User: Which surface of this bacterial DUF4160 domain-containing protein does the antibody Fv cover?

Target sequence: MPRIKGIPGPYRFFFTSFDCIEPPHVHVERENKTCKFWLEPLGLARSHGFSARELNAIRRIIQTHRAIILEVWHEHCG

Starting heavy and light chains: VH: QVQLQESGPGLVKPSETLSLTCTVSGSPSKWASDHWVRQPPGKGLEGLGVISYRGKAYYNSALMSRVTISKDNSKSQVSLKMSSLTAADTAVYYCARNEPREKKNVWGQGTTVTVSS VL: DIQMTQSPSSLSASLGDRVTISCSASQGIRDDLNWYQQKPDGTVKLLIYYASELLSGVPSRFSGSGSGTDYTLTISSLQPEDIATYYCQQLHSSPVTFGGGTKLEIK

Modelled complex:
Amino acid sequence: MPRIKGIPGPYRFFFTSFDCIEPPHVHVERENKTCKFWLEPLGLARSHGFSARELNAIRRIIQTHRAIILEVWHEHCG
Amino acid sequence: QVQLQESGPGLVKPSETLSLTCTVSGSPSKWASDHWVRQPPGKGLEGLGVISYRGKAYYNSALMSRVTISKDNSKSQVSLKMSSLTAADTAVYYCARNEPREKKNVWGQGTTVTVSS
Amino acid sequence: DIQMTQSPSSLSASLGDRVTISCSASQGIRDDLNWYQQKPDGTVKLLIYYASELLSGVPSRFSGSGSGTDYTLTISSLQPEDIATYYCQQLHSSPVTFGGGTKLEIK
């Protein structure tokens, strides 16, 4: 599973090999909590375990790093 | 409202190439993926492959040497070609469209293809 | 390839019964699992995506659960229109694979 490096904070940002059949998105996890965000436009796709406060923090991190996340996604999916 | 319709020949000879077209209407999403799935008589569903919104196809590994999936967005069409047909390729062939942002998944009615001399 | 094993292959139940259908993957699929209903006339509809998310318009008596390799479709109170064959499908990795199907009949 490719992990997106260089994003500070306690969250892992990654995508899976078969994500490429869907619109651009990113998976986020911390411990046993997970979520998925669409990137174009930015929006929550699903969440398990994260609080609203945590999801807002994750959204802001994604907004800050969106260009790099999209670049890695396009490199991964072509 | 999204609708899909498969079209193509109902009878094809062994060793020939099957050519099917799926025509999609009512789907404004640029993010859709399209699947081809078949069902031999009395058997279950078998995925043939999927083509992403960007036009990249991913195939059933057992069939990938014989199957090509392509799309033409200007005509709202998704195509399946399968070469070197045998009687084992006799099935109902379905196309399906998945629009994950819109939470929509729609299947065609299916088209019966018989491979016989 | 990820193998999807459905059980039972066929099932007969009475109206109002709780029905449970199982789907097992040969490796973890991270909830990338769909459940489909195929009516006797051949019509196919998606019921559940991401293992547990009910599609709009699907009756609330349908639910999905499970994680990792083991997933379940449940019909809480069987209705006449639920006569169909049910398929699971994994979308975790290429190629996309289906389970063998579970044919549901009403006695």

Reply: It covers the target's F18, I21, E22 and P23, the neighbouring strand residues F14, E29, K36, W38 and R46, and the E40–P41 loop. Binder residues are labelled heavy or light and numbered sequentially along each chain. All structures here are modelled, so every effect on binding is a prediction, not a measurement.

User: The first trial combines light R30W, L91A and S94P. Light R30 lies against target F14 and forms a salt bridge with E29, light L91 grazes F18 and I21, and light S94 touches F18. Is the interaction likely to be reinforced?

Reply: No, likely undermined. Light W30 meets target M1 instead, light A91 touches F18, and light P94 touches S17 and F18. Losing the polar partner for E29 may matter, but no replacement is isolated.

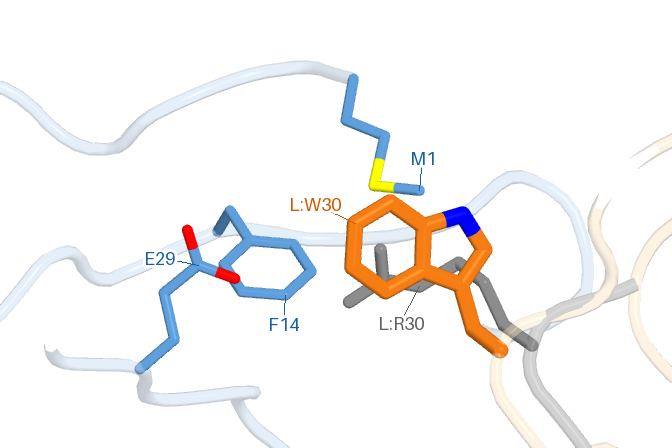
Light R30W near target M1, F14 and E29, with the old side chain gray, the new one orange and target residues blue. Each close-up shows one of several predicted models, with close polar atoms joined by dashes; the discussion ignores those that don't recur across predictions.

User: Heavy R101, in CDR-H3, rests on target P23, W38 and P41 and hydrogen-bonds to the E40 and P41 backbone. Would heavy R101L be a gain or a loss?

Reply: Neither, by prediction, so the parent sequence stays. Leucine keeps P23 and W38 without the hydrogen bonds, suggesting that nonpolar contact is arginine's main contribution.

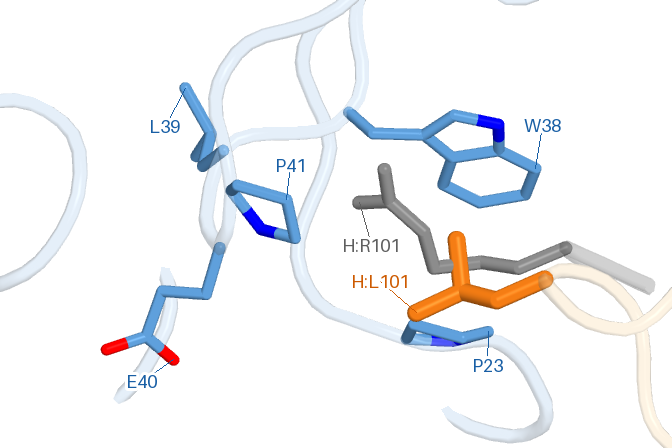
Heavy R101L beside target P23, W38, E40 and P41.

User: Heavy S52, in CDR-H2, touches target I21. Should heavy S52Y be considered a gain-of-binding variant?

Reply: No, it is predicted to lose a great deal of binding. The complex cannot be modelled reliably, so contacts offer no explanation, though tyrosine may simply be too large.

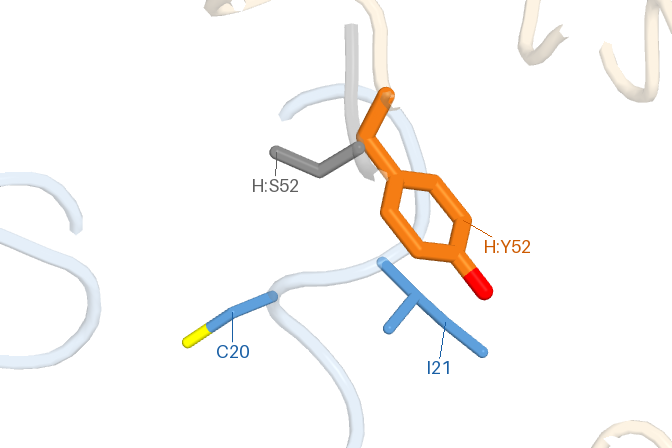
Heavy S52Y near target C20 and I21.

User: Next come heavy Y53P, light R30A and light P95S. Heavy Y53 contacts target E22, light R30 engages F14 and E29, and light P95 has no lasting contact. Does the binder become less sticky?

Reply: Yes, less sticky in the prediction. Heavy P53 touches target I21 instead, while light A30 and S95 hold nothing steadily. Giving up E22 or E29 could explain it.

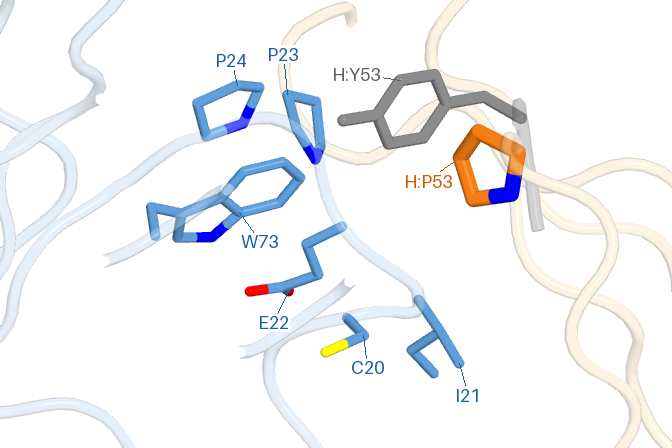
Heavy Y53P near target I21, E22 and P23.

User: Heavy R101 still spans target P23, W38 and the E40–P41 loop. Is heavy R101P likely to reinforce the interaction?

Reply: No, it likely undermines it. Proline keeps P23 and W38, as leucine does, so contacts don't explain the difference. Its rigid backbone may strain CDR-H3.

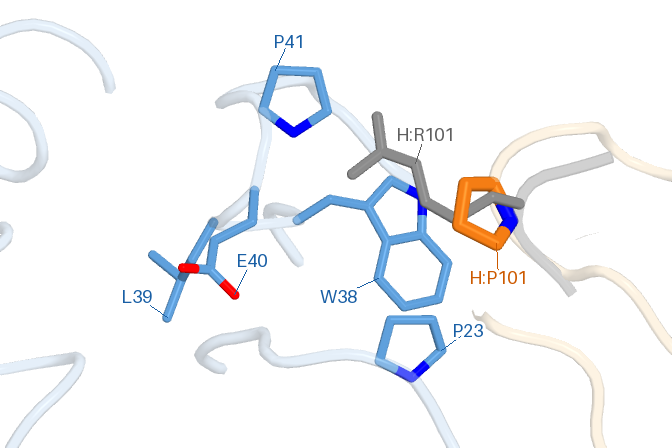
Heavy R101P beside target P23, W38, E40 and P41.

User: Heavy P100 sits against target E22, P23 and W38, next to heavy R101. Light Y50 hydrogen-bonds to E22 and K36 and leans on R46. Would heavy P100Y, heavy R101V and light Y50E together be a gain or a loss?

Reply: A large predicted loss. Heavy Y100 keeps proline's partners and light E50 forms salt bridges with target K36 and R46, but heavy V101 only brushes P23. The new charge pairs apparently cannot offset the combined disruption.

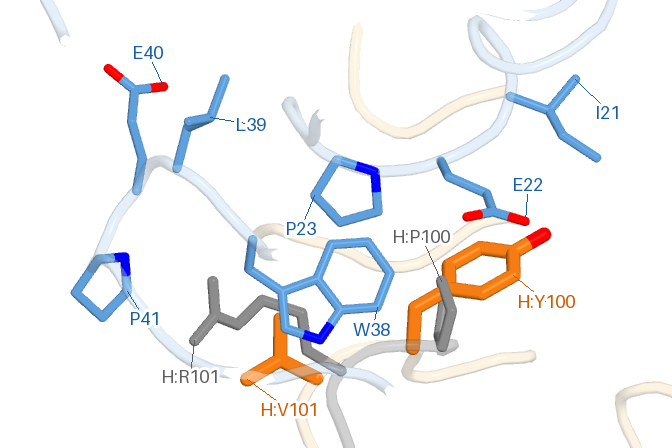
Heavy P100Y and R101V near target E22, P23 and W38.

User: Heavy V50 grazes target F18 and I21, light R30 engages F14 and E29, and light S94 touches F18. Should heavy V50I with light R30S and S94T count as a gain-of-binding variant?

Reply: Yes, it is predicted to gain greatly and becomes the parent sequence. Heavy I50 settles against target I21, light S30 hydrogen-bonds to E29, and light T94 bonds to S17 through both backbone and side chain. Light D31 also gains T34 and H48. Short polar side chains may allow a closer fit, though the credit cannot be divided.

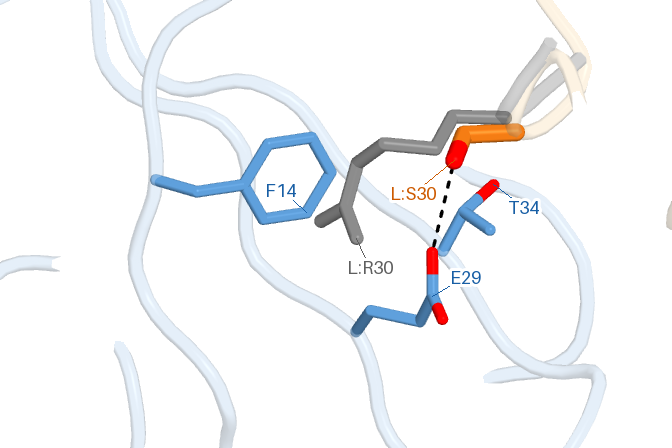
Light R30S near target F14, E29 and T34, with the old binder overlaid on the new pose.

User: Light S30 now bonds to target E29, light D31 to T34 and H48, and framework light Y49 lies against R46. With light S30N, D31E and Y49V, does the binder become less sticky?

Reply: Yes, far less sticky, as modelled. Light N30 and E31 merely skim target T34 and R46, light V49 loses steady contact, and the salt bridge from light D32 to K36 disappears. These CDR-L1 hydrogen bonds probably depend on side-chain length.

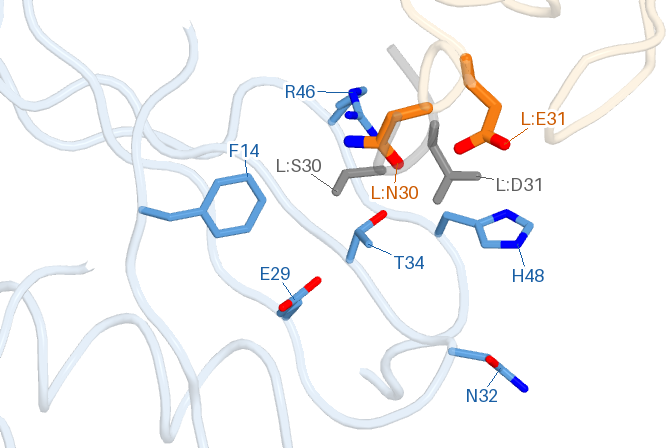
Light D31E and S30N near target E29, T34, R46 and H48.

User: Light D31 holds target T34 and H48, light S93 grazes S17 and F18, and light V96 contacts F18. Are light D31P, S93H and V96S likely to reinforce the interaction?

Reply: No, they likely undermine it severely. Light H93 and S96 keep similar contacts, but light P31 touches target R46 instead, and neighbouring bonds to E29, T34 and K36 vanish. Proline lacks aspartate's hydrogen-bonding side chain, making it the likeliest cause.

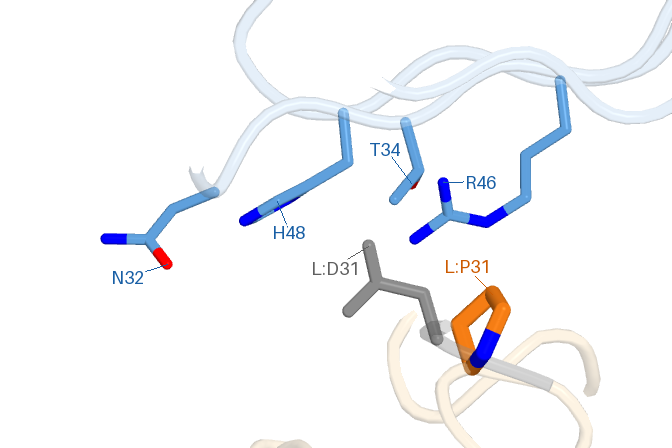
Light D31P near target T34, R46 and H48.

User: Light Y49 rests against target R46. Would light Y49D alone be a gain or a loss?

Reply: A predicted gain, carried into the parent sequence. Aspartate keeps the contact and adds a salt bridge to target R46. Light E53 also pairs with R46 and bonds to the S47 backbone. The arginine seems to favor acidic partners at these positions.

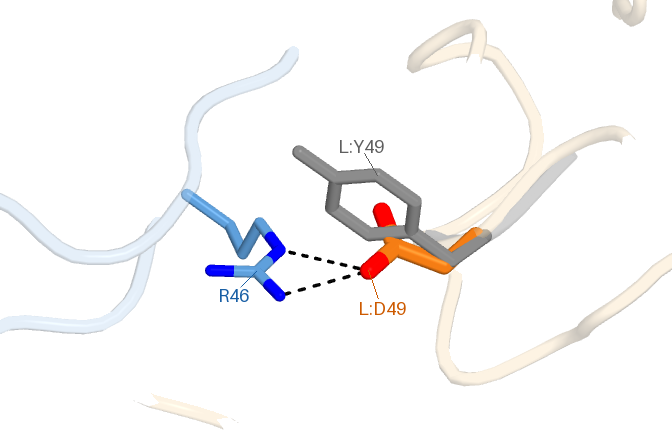
Light Y49D beside target R46.

User: Heavy Y53 now covers target I21, E22 and P23. Should heavy Y53P alone be considered a gain-of-binding variant?

Reply: No, it is expected to lose binding heavily. Proline keeps only target I21, the binder shifts, and heavy I50 loses I21. The broad aromatic ring probably steadies CDR-H2 on this ridge.

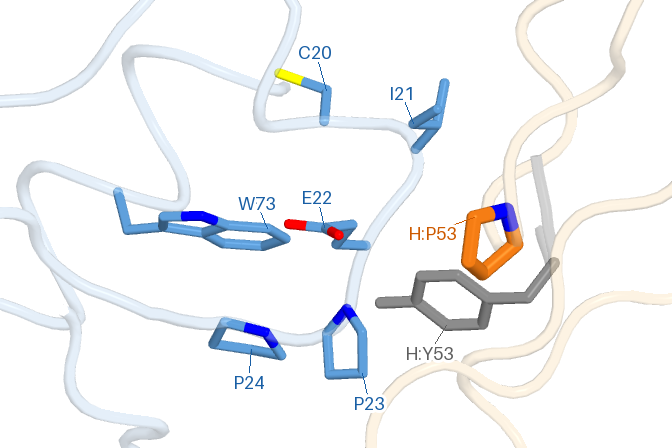
Heavy Y53P near target I21, E22 and P23.

User: Light Y50 now hydrogen-bonds to target T34 and the C35 backbone and lies across K36, R46, S47 and H48. With light Y50V, does the binder become less sticky?

Reply: Yes, much less sticky by prediction. Valine retains only target R46, and the heavy P100 backbone loses its bond to that residue. Tyrosine's reach and hydroxyl both appear useful.

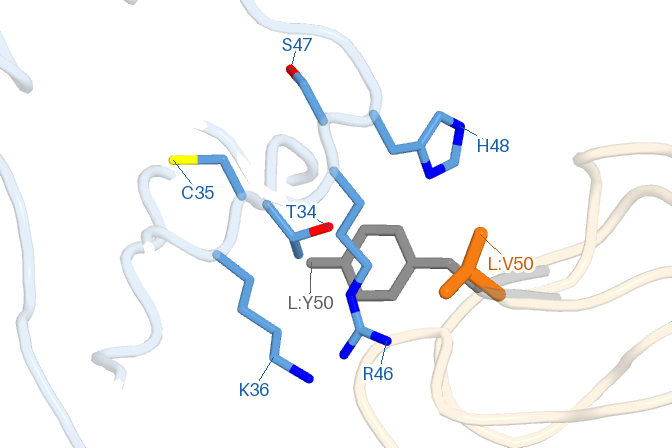
Light Y50V near target T34, C35, K36 and R46.

User: Light D32 pairs with target K36, light D49 with R46, and light T94 bonds to S17. Is the interaction likely to be reinforced by light D32E, D49R and T94S?

Reply: No, likely undermined badly. Light E32 ends up near the like-charged target D19, light R49 holds nothing steadily, and light S94 trades S17 for F18. Lost salt bridges and charge repulsion are plausible causes, although none is isolated.

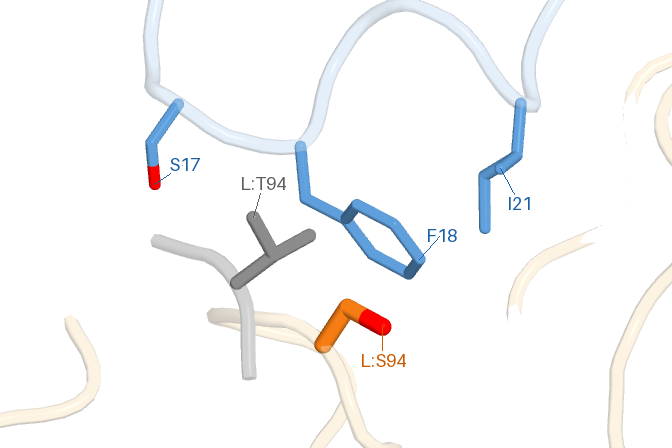
Light T94S near target S17, F18 and I21.

User: Light T94, in CDR-L3, bonds to target S17 through backbone and side chain. Would light T94F be a gain or a loss?

Reply: A predicted loss. Phenylalanine keeps the backbone bond and touches target S17, F18 and I21, but the side-chain bond goes, as does the light D32 salt bridge to K36. Extra nonpolar contact seems a poor substitute.

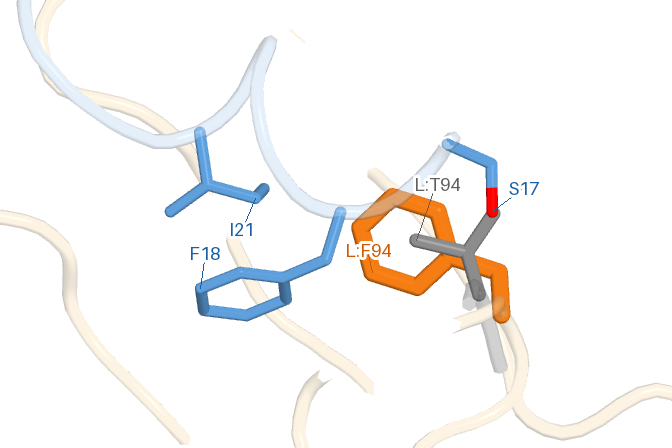
Light T94F near target S17, F18 and I21.

User: Heavy R101 contacts target P23, W38 and the E40 backbone, heavy K103 sits against the like-charged R46, and light Y50 spans T34–K36 and R46–H48. Should heavy R101H, heavy K103D and light Y50W count as a gain-of-binding variant?

Reply: No, the predicted binding drops sharply. Heavy H101 keeps target P23 and W38, and heavy D103 forms a salt bridge with R46, but light W50 touches only C35 and R46. Losing tyrosine's hydrogen bonds may outweigh the better charge match.

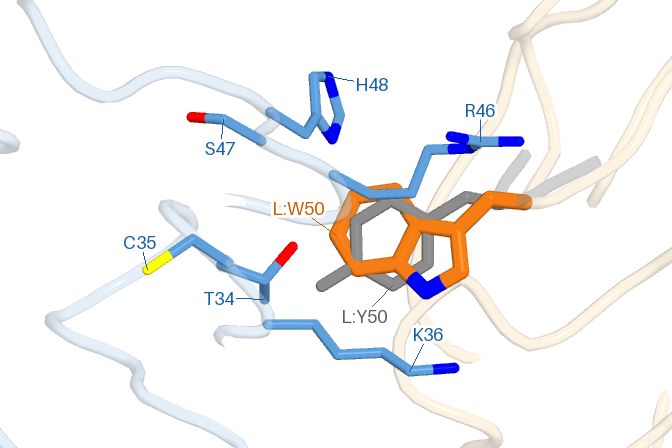
Light Y50W near target T34, C35, K36 and R46.

User: Heavy S52 touches target I21, light Y50 bonds to T34 and C35, and light E53 bonds to R46 and the S47 backbone. With heavy S52I, light Y50W and light E53D, does the binder become less sticky?

Reply: Yes, far less sticky in the model. Light W50 covers much of tyrosine's patch without its hydrogen bonds, and light D53 keeps target R46 but loses S47. Heavy I52 still touches I21, yet heavy Y53 loses I21, E22 and P23, possibly through crowding.

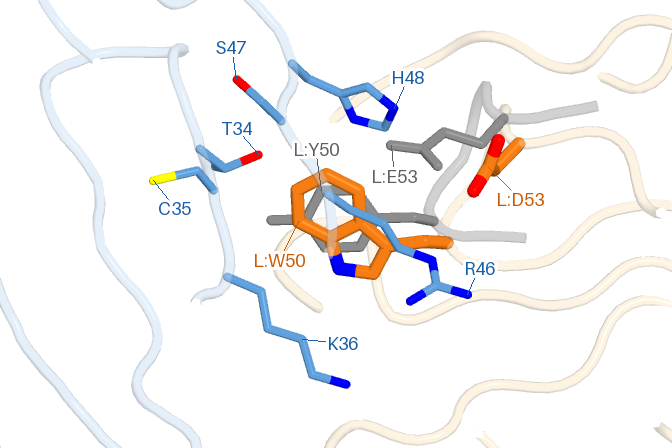
Light Y50W and E53D near target T34, C35, R46 and S47.

User: Which design comes out best overall?

Reply: The parent sequence carrying heavy V50I and light R30S, Y49D and S94T. It is predicted to bind far better than the start, with a confidently modelled interface.

Final heavy and light chains: VH: QVQLQESGPGLVKPSETLSLTCTVSGSPSKWASDHWVRQPPGKGLEGLGIISYRGKAYYNSALMSRVTISKDNSKSQVSLKMSSLTAADTAVYYCARNEPREKKNVWGQGTTVTVSS VL: DIQMTQSPSSLSASLGDRVTISCSASQGISDDLNWYQQKPDGTVKLLIDYASELLSGVPSRFSGSGSGTDYTLTISSLQPEDIATYYCQQLHSTPVTFGGGTKLEIK

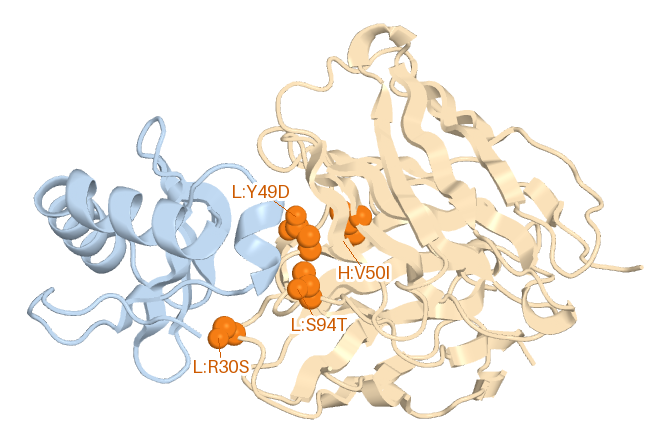
The final complex, with the target pale blue, the binder pale orange and side chains that differ from the start as orange spheres.

User: What does this target want from a binder?

Reply: The predictions favor nonpolar cover over target F18, I21, P23 and W38. Light L91 and V96 meet F18, while heavy I50, a small heavy S52 and aromatic heavy Y53 surround I21. Heavy P100 and R101 cover W38, with leucine tolerated at heavy 101.

Elsewhere they favor well-placed polar groups: light S30 for target E29, light D31 for T34 and H48, light T94 for S17, and the ring and hydroxyl of light Y50 across T34–K36. Acidic light D32 suits K36, and light D49 and E53 suit R46.

They disfavor proline at heavy 53 or 101, valine at light 50 and phenylalanine at light 94, and bulk at heavy 52 looks risky. On the weaker evidence of combined replacements, they also argue against lengthening light 30 to 32, placing a positive charge at light 49, or giving up light Y50 for tryptophan or glutamate.